Substitutions in a nanobody against a YdhG-like domain-containing protein

The starting design is a nanobody modelled with its three binding loops, CDR1, CDR2 and CDR3, against the strands and adjoining loops of a YdhG-like domain-containing protein. All structures and binding outcomes here are computed, and none comes from an experiment.

Target sequence: MEVFEEYLAGIDHPEHRARMEEVLGWVAETFPNLTPKIAWNQPMFTDHGTFIIGFSVAKNHLAVAPESAGIDRFSEEIVQAGYDHTKQLVRFRWDRPVDFSLLEKMIEFNIADKADCSTFWRK

Starting nanobody: EVQLVESGGGLVQPGRSLTLSCAASGFSFTNYVMGWYRQAPGKQRELVAAIGDDFTDYADSVKGRFTISRDNAKNSIYLQMNSLRPEDTALYYCAAESFPDREIKYWGQGTQVTVSS

Backbone model:
């Protein structure tokens, strides 16, 4: 994944870098029609010009950004998976496995819900 | 010290144009989505236009009339406002939005735009 190579090289903590590489690679493989990109020095995926999902590194977690509508739709599933969330973020703690089933559902929801979205963010 | 300083507001007649400018300092400008927001008296503050690395978004009410632009070398954004209408009358704010939390970290003080005959 050439677009993310420089970003990943900038992650100092090797276990965090490996986890982010795994997650970004999984999204690209599972959803090959999404466009991977870096914006604001952060990795994300878009579809027909609209934001679908984004990621960042924090001290204690990999942050997953599915927009607030994604958080609202999956708030019960996020809690059941053992993750914290904010209004905008799901916090995938580094010391827990990644729930790829939950990640897949959030991405699928955003692809479908934003199929006719003509702006970068939901209105 | 973080600063967002707007300029270019004023009183104009309907159908005329204005250009707003916002100069930023004190933070890593390229790490933020920059935007223009506006607030008319008695109304909620609303997004007018936003600009990231390679995208722009516009409120439906201004699409085709307003153009946002960004000059990273000058740490500045601009809003070209054409075909101004009385409903565009508002206090216009420059703002910096962080990602991924989507939180406005910094606001300017605002510049007044009044569209009236």
């Amino acid at each position: 994944m050439e677009v993310f190579e420089e970003y990943l090289a900038g992650i100092d903590h090797p276990e965090h870098r490996a986890r982010m590489e795994e997650v970004l690679g999984w999204v690209a493989e599972t959803f090959p029609n999404l466009t991977p990109k870096i914006a604001w020095n952060q990795p994300m995926f878009t579809d027909h010009g609209t934001f679908i999902i984004g990621f960042s590194v924090a001290k204690n977690h990999l942050a997953v950004a599915p927009e607030s509508a994604g958080i609202d739709r999956f708030s019960e599933e996020i809690v059941q998976a053992g993750y914290d969330h904010t209004k905008q973020l799901v916090r995938f703690r580094w010391d827990r496995p990644v729930d790829f089933s939950l990640l897949e559902k959030m991405i699928e929801f955003n692809i479908a819900d934003k199929a006719d979205c003509s702006t970068f963010w939901r209105k | 010290e973080v600063q967002l300083v707007e300029s270019g507001g004023g009183l104009v007649q309907p159908g005329r144009s204005l250009t707003l400018s916002c100069a930023a300092s004190g933070f890593s400008f390229t790490n933020y989505v920059m935007g223009w927001y506006r607030q008319a008296p008695g109304k909620q503050r609303e997004l007018v236009a936003a600009i990231g690395d390679d995208f722009t978004d516009y409120a439906d009410s201004v699409k085709g009339r307003f153009t946002i632009s960004r000059d990273n070398a000058k740490n500045s954004i601009y809003l070209q406002m054409n075909s101004l209408r009385p409903e565009d009358t508002a206090l216009y704010y420059c703002a910096a939005e962080s990602f991924p939390d989507r939180e406005i970290k910094y606001w300017g003080q605002g510049t007044q735009v009044t569209v009236s005959s």

Residues are numbered sequentially along each chain, not by an antibody scheme. In CDR3, binder Phe99 lies in a largely hydrophobic patch, with Pro100 and Arg102 packed nearby. CDR1 and CDR2 gather around target Trp40: binder Val33 and Phe55 rest against it, and binder Asp53 hydrogen bonds to its backbone. Each mutant is made from, and compared with, the best design so far, called the working design.

The first mutant changes binder aspartate 57 to serine and proline 100 to serine. Asp57, in CDR2, only grazes target Thr119, Phe120 and Trp121, while Pro100 rests on target Ser56 and Leu89. The result is a large predicted loss, with no reliable placement on the target. Proline restricts the backbone, so serine may loosen CDR3 as well as remove nonpolar surface, although the two substitutions cannot be separated.

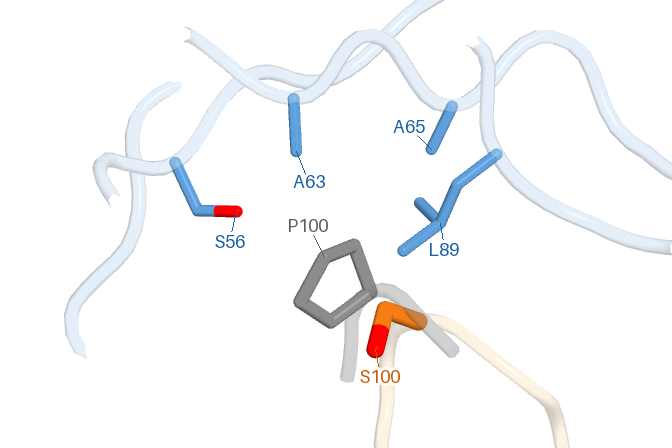
Proline 100 to serine, with the old side chain in gray, the new one in orange, and target Ser56, Ala63, Ala65 and Leu89 in blue. These views use one predicted model apiece and draw its polar contacts as dashes; a bond that most other predictions lack is treated as absent in the text.

The next mutant combines aspartate 57 to arginine with arginine 102 to lysine. Asp57 sits at the margin of the interface, whereas Arg102 lies against target Gln88 and Trp121. This mutant ranks far lower, and its contacts are uncertain. Lysine keeps the charge but lacks the flat guanidinium group that may suit a tryptophan neighbor. The charge reversal at position 57 could also be responsible.

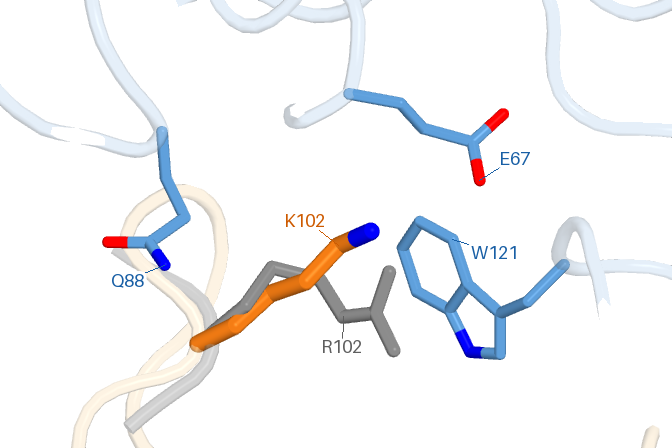
Arginine 102 to lysine, beside target Glu67, Gln88 and Trp121.

Within CDR3, phenylalanine 99 to leucine is paired with proline 100 to glutamate. Phe99 contacts target Trp40, Gln42, Met44, Phe51, Ala65 and Trp121, next to the proline's seat on Ser56 and Leu89. Predicted affinity is much lower, and no dependable binding mode emerges. Leucine may underfill the space left by the ring, while glutamate brings a charge to a partly nonpolar surface.

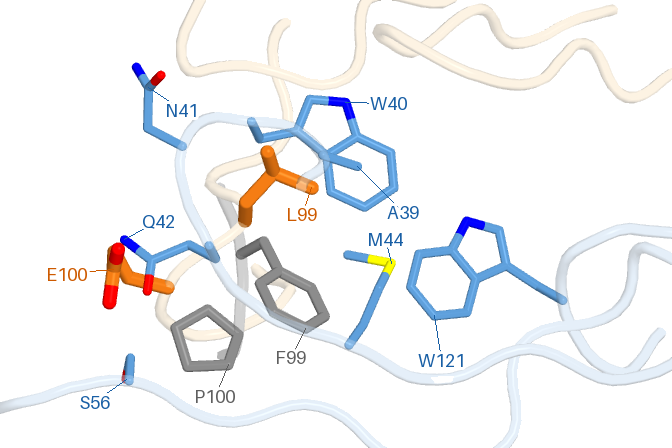
Phenylalanine 99 to leucine and proline 100 to glutamate, laid onto the earlier design's pose near target Trp40, Gln42, Met44, Ser56 and Trp121.

Another mutant takes aspartate 57 to phenylalanine and proline 100 to tyrosine, replacing the light contact near target Phe120 and the packing on target Ser56 and Leu89. The pair is expected to hurt badly, and the complex cannot be modelled with confidence. Small, acidic and aromatic replacements for Pro100 have all accompanied losses, which suggests that its ring matters, though each came with a second substitution.

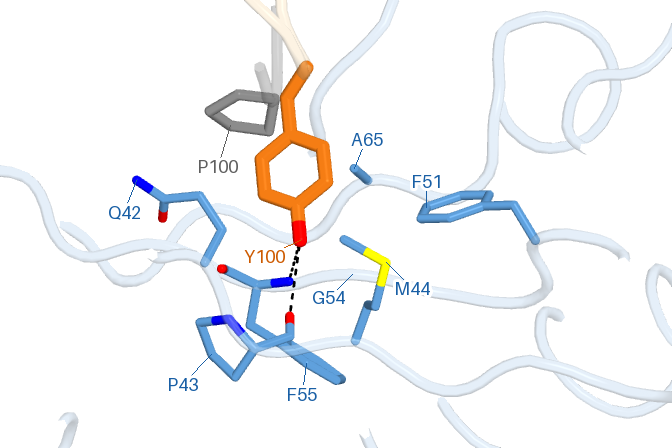
Proline 100 to tyrosine, shown with target residues including Gln42, Met44, Phe51 and Ala65.

Aspartate 54 to asparagine comes next, with phenylalanine 99 to arginine. Asp54, in CDR2, forms a salt bridge with target Lys37, and Phe99 occupies the patch around target Met44 and Phe51. The mutant ranks far below the working design and has no trustworthy bound structure. Asparagine gives up the charge needed for the bridge, and burying arginine among hydrophobic groups is probably costly.

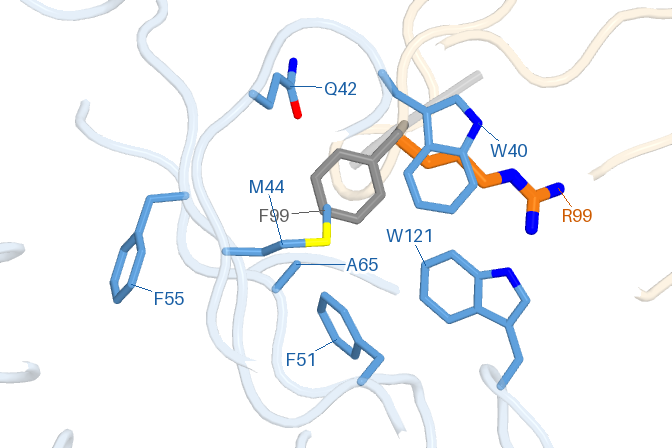
Phenylalanine 99 to arginine, among target Trp40, Met44, Phe51 and Trp121.

In CDR2, aspartate 54 to arginine joins aspartate 57 to glutamate. The former aspartate pairs with target Lys37, and the latter skims target Thr119 to Trp121. A large predicted loss follows, leaving the new contacts unknown. Repulsion between Arg54 and the target lysine is a plausible cause, though the longer acid at position 57 may contribute.

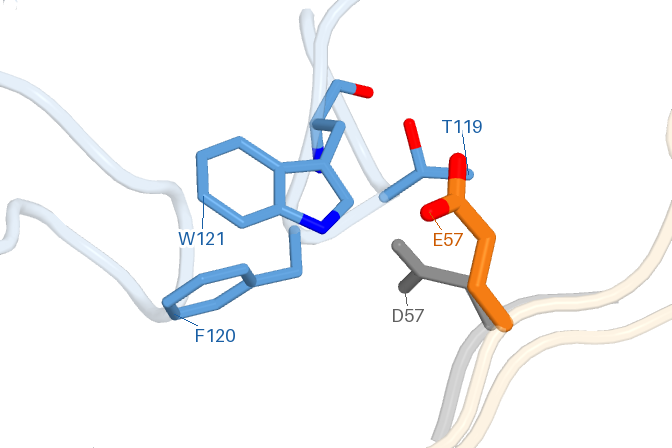
Aspartate 57 to glutamate, near target Thr119, Phe120 and Trp121.

In CDR1, asparagine 31 to glycine is combined with valine 33 to glutamate. Asn31 hydrogen bonds to target Asn41, and Val33 leans on target Trp40. The outcome is a large predicted gain, and this mutant becomes the working design. Gly31 only brushes target Trp40 and Asn41, but Glu33 keeps the packing on Trp40 and adds a hydrogen bond to target Trp121. Elsewhere, binder Asp57 gains a salt bridge with target Lys123. Glutamate may suit this site because its methylene groups can lie against one tryptophan while its carboxylate reaches the other. Glycine could also help the loop settle, so the credit belongs to the pair.

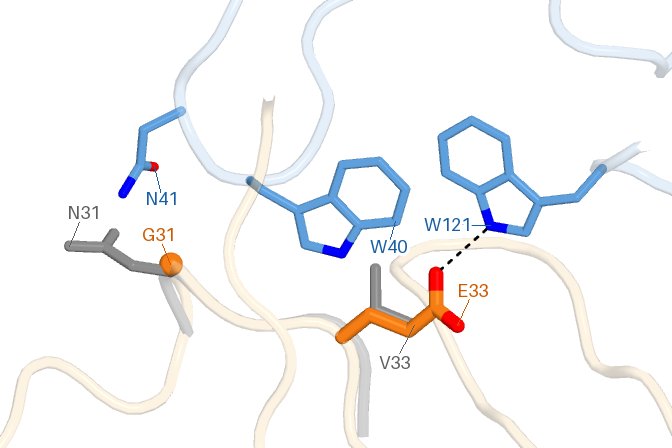
Valine 33 to glutamate and asparagine 31 to glycine, with target Trp40, Asn41 and Trp121.

On this background, glycine 31 to valine is tried with aspartate 101 to methionine. Both old residues make only glancing contact, Gly31 with target Trp40 and Asn41, and Asp101 in CDR3 with target Gln88 and Leu89. Predicted affinity falls sharply, and the nanobody's position becomes uncertain. Such light contacts do not explain the loss, but either substitution might distort its loop.

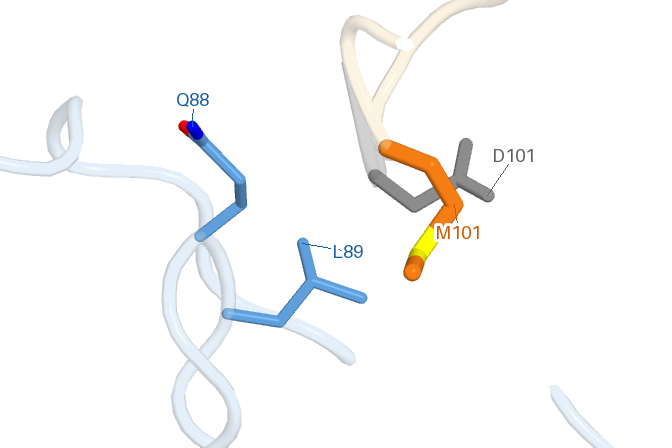
Aspartate 101 to methionine, beside target Gln88 and Leu89.

The following mutant changes aspartate 57 to asparagine and tyrosine 58 to alanine in CDR2. Asp57 now pairs with target Lys123, which Tyr58 scarcely reaches. Predicted affinity is essentially unchanged, and the working design is retained. Neither new residue keeps a steady contact with the target. The bridge to Lys123 therefore seems dispensable, perhaps because water competes well for charges at the edge of an interface.

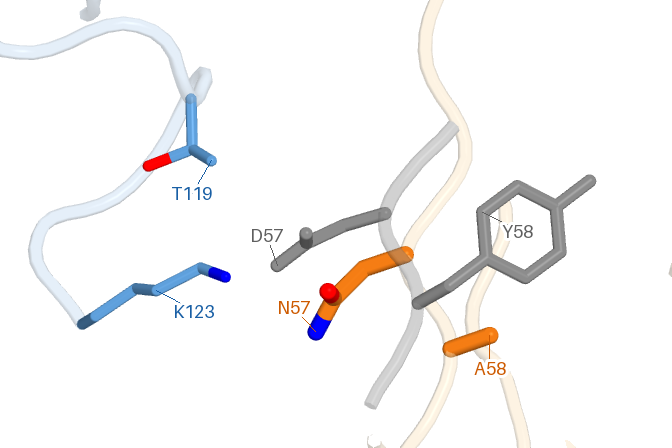
Aspartate 57 to asparagine and tyrosine 58 to alanine, near target Thr119 and Lys123.

Proline 100 to serine returns, now with arginine 102 to glycine. Between them, the old residues cover target Ser56, Leu89, Gln88 and Trp121. The mutant ranks much lower, without a convincing fit to the target. Both substitutions remove packing surface and free the backbone, so CDR3 may no longer hold its bound shape.

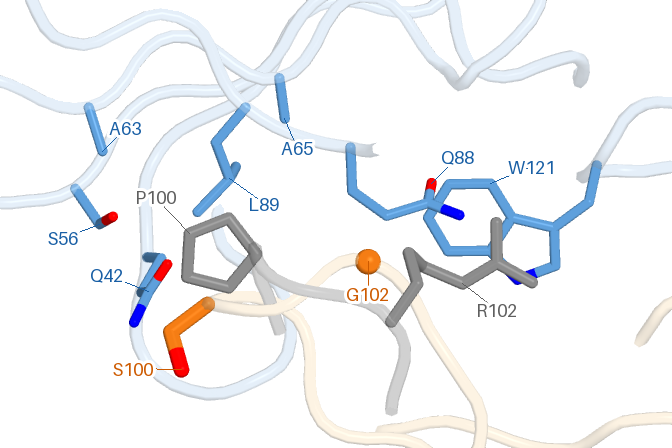
Proline 100 to serine and arginine 102 to glycine, with target residues including Ser56, Gln88, Leu89 and Trp121.

Tyrosine 32 to tryptophan is then paired with arginine 102 to tryptophan. Tyr32, in CDR1, lightly touches target Trp40, and Arg102 rests on target Gln88 and Trp121. Together they are expected to hurt severely, and no new contacts can be assigned. The rigid indole rings may be too bulky for one or both sites.

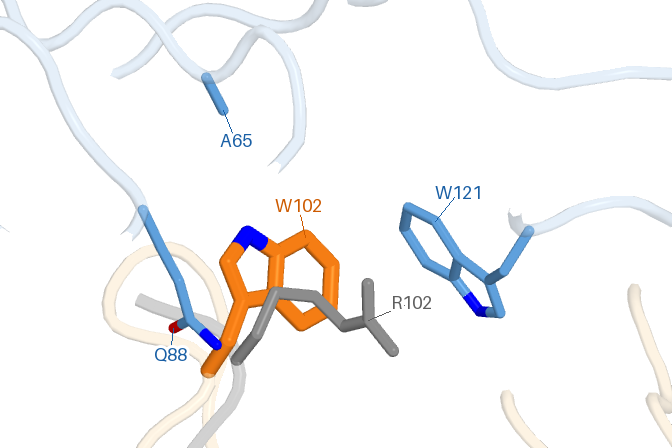
Arginine 102 to tryptophan, near target Ala65, Gln88 and Trp121.

Earlier in CDR1, serine 28 to threonine accompanies phenylalanine 29 to isoleucine. Neither old residue has a persistent contact with the target. The mutant ranks higher, and both substitutions pass into the working design. Thr28 and Ile29 make no lasting contact either, but the backbone of binder Tyr32 gains a hydrogen bond to target Trp40, while binder Asp53 loses its bond to that residue's backbone. The benefit is probably indirect, with the two branched side chains adjusting how CDR1 sits.

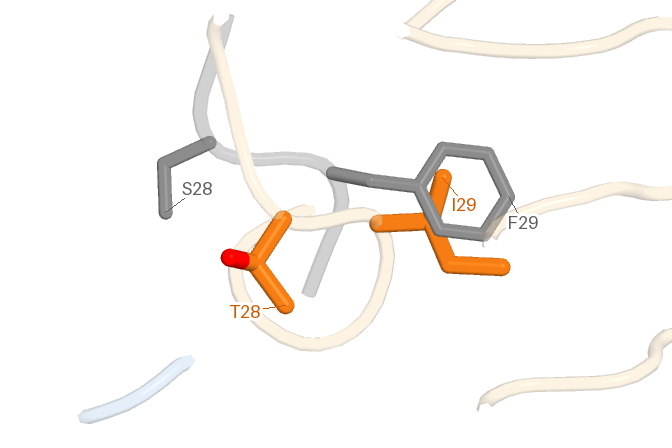
Serine 28 to threonine and phenylalanine 29 to isoleucine, with no target residue close enough to draw.

The next mutant carries threonine 30 to asparagine and arginine 102 to serine. Thr30, in CDR1, just reaches target Trp40, while Arg102 still lies along target Gln88 and Trp121. The predicted loss is large, and the binding mode is unresolved. Serine is probably too short to replace the arginine's packing, although a disturbance of CDR1 cannot be excluded.

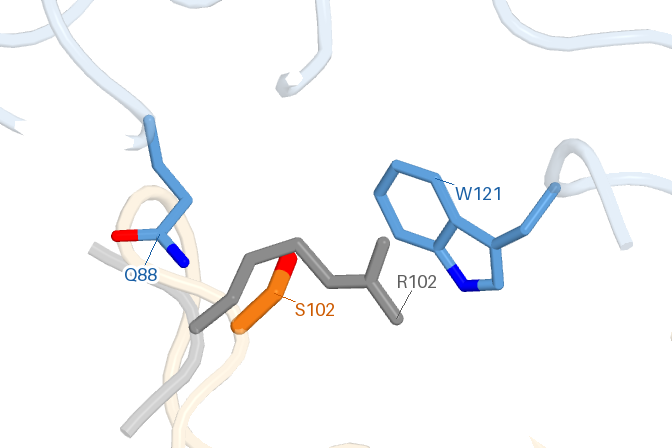
Arginine 102 to serine, beside target Gln88 and Trp121.

Tyrosine 32 to leucine is combined with arginine 102 to asparagine, altering the residue that bonds to target Trp40 and the one against target Gln88 and Trp121. Predicted affinity is far lower, with no secure placement. Leucine could in principle keep a backbone hydrogen bond, so any harm at position 32 may come through loop shape. Asparagine, for its part, lacks arginine's reach and charge.

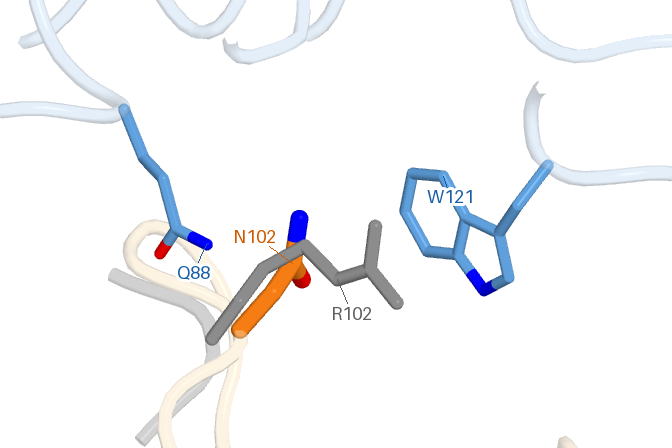
Arginine 102 to asparagine, beside target Gln88 and Trp121.

Aspartate 54 to glutamate is tested with arginine 102 to tryptophan. The old residues supply the bridge to target Lys37 and the packing on target Gln88 and Trp121. This mutant ranks far lower and yields no reliable interface. Trp102 has now appeared in two heavy losses, which casts suspicion on it, but glutamate's extra length could also misplace the charge at position 54.

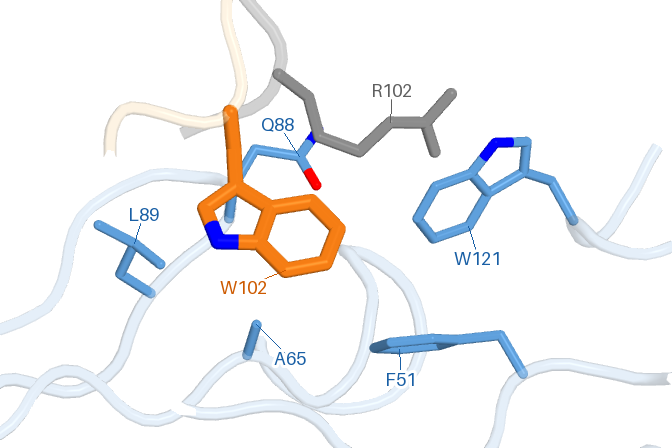
Arginine 102 to tryptophan, laid onto the earlier design's pose near target Phe51, Ala65, Gln88, Leu89 and Trp121.

Another mutant changes tyrosine 32 to aspartate and aspartate 54 to asparagine. Tyr32 bonds through its backbone to target Trp40, and Asp54 pairs with target Lys37. The combination is expected to hurt greatly, and its contacts cannot be established. Losing the aromatic ring may unsettle CDR1, while neutralizing position 54 would remove the salt bridge.

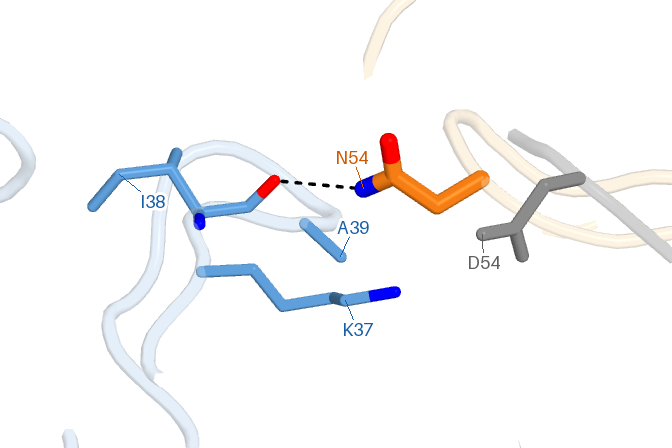
Aspartate 54 to asparagine, near target Lys37, Ile38 and Ala39.

The best design overall carries serine 28 to threonine, phenylalanine 29 to isoleucine, asparagine 31 to glycine and valine 33 to glutamate. Its predicted affinity is far higher than that of the starting nanobody, and its interface is modelled with confidence, although binder framework residue Lys63 lies close to the like charge of target Lys123.

Final nanobody: EVQLVESGGGLVQPGRSLTLSCAASGFTITGYEMGWYRQAPGKQRELVAAIGDDFTDYADSVKGRFTISRDNAKNSIYLQMNSLRPEDTALYYCAAESFPDREIKYWGQGTQVTVSS

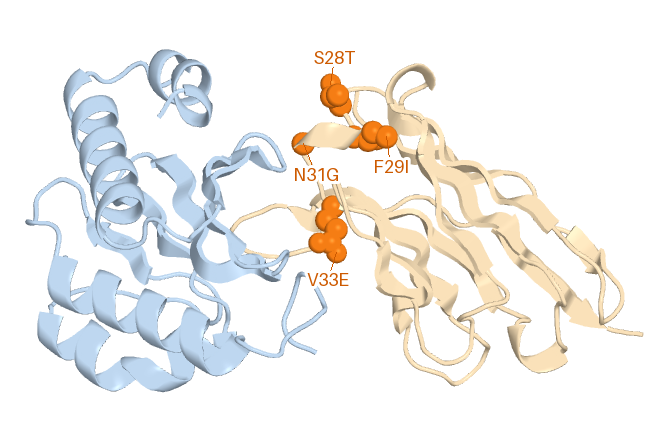
The whole final complex, with the target in pale blue, the binder in pale orange and the side chains that differ from the start as orange spheres.

The predictions favor a binder that engages target Trp40 and Trp121 and fills the hydrophobic patch beside them. In CDR3, that means an aromatic phenylalanine at 99, a compact, rigid proline at 100 and a long, flat-tipped arginine at 102. In CDR1, they favor glutamate at 33, reaching both tryptophans, together with glycine at 31, while Thr28 and Ile29 appear to help position the backbone of Tyr32. In CDR2, they favor keeping Asp53 against target Ala39, a short acid at 54 opposite target Lys37, and Phe55 against target Trp40 and Phe120, although positions 53 and 55 are never varied. Binder Asp57 and Tyr58 can give way to asparagine and alanine with little predicted effect.

The changes to avoid are replacing binder Phe99, Pro100 or Arg102, altering the charge or length of Asp54, exchanging Tyr32, and combining valine at 31 with methionine at 101. Because every mutant carries two substitutions, these cautions are firmest where losses recur with different partners, as they do at Pro100 and Arg102.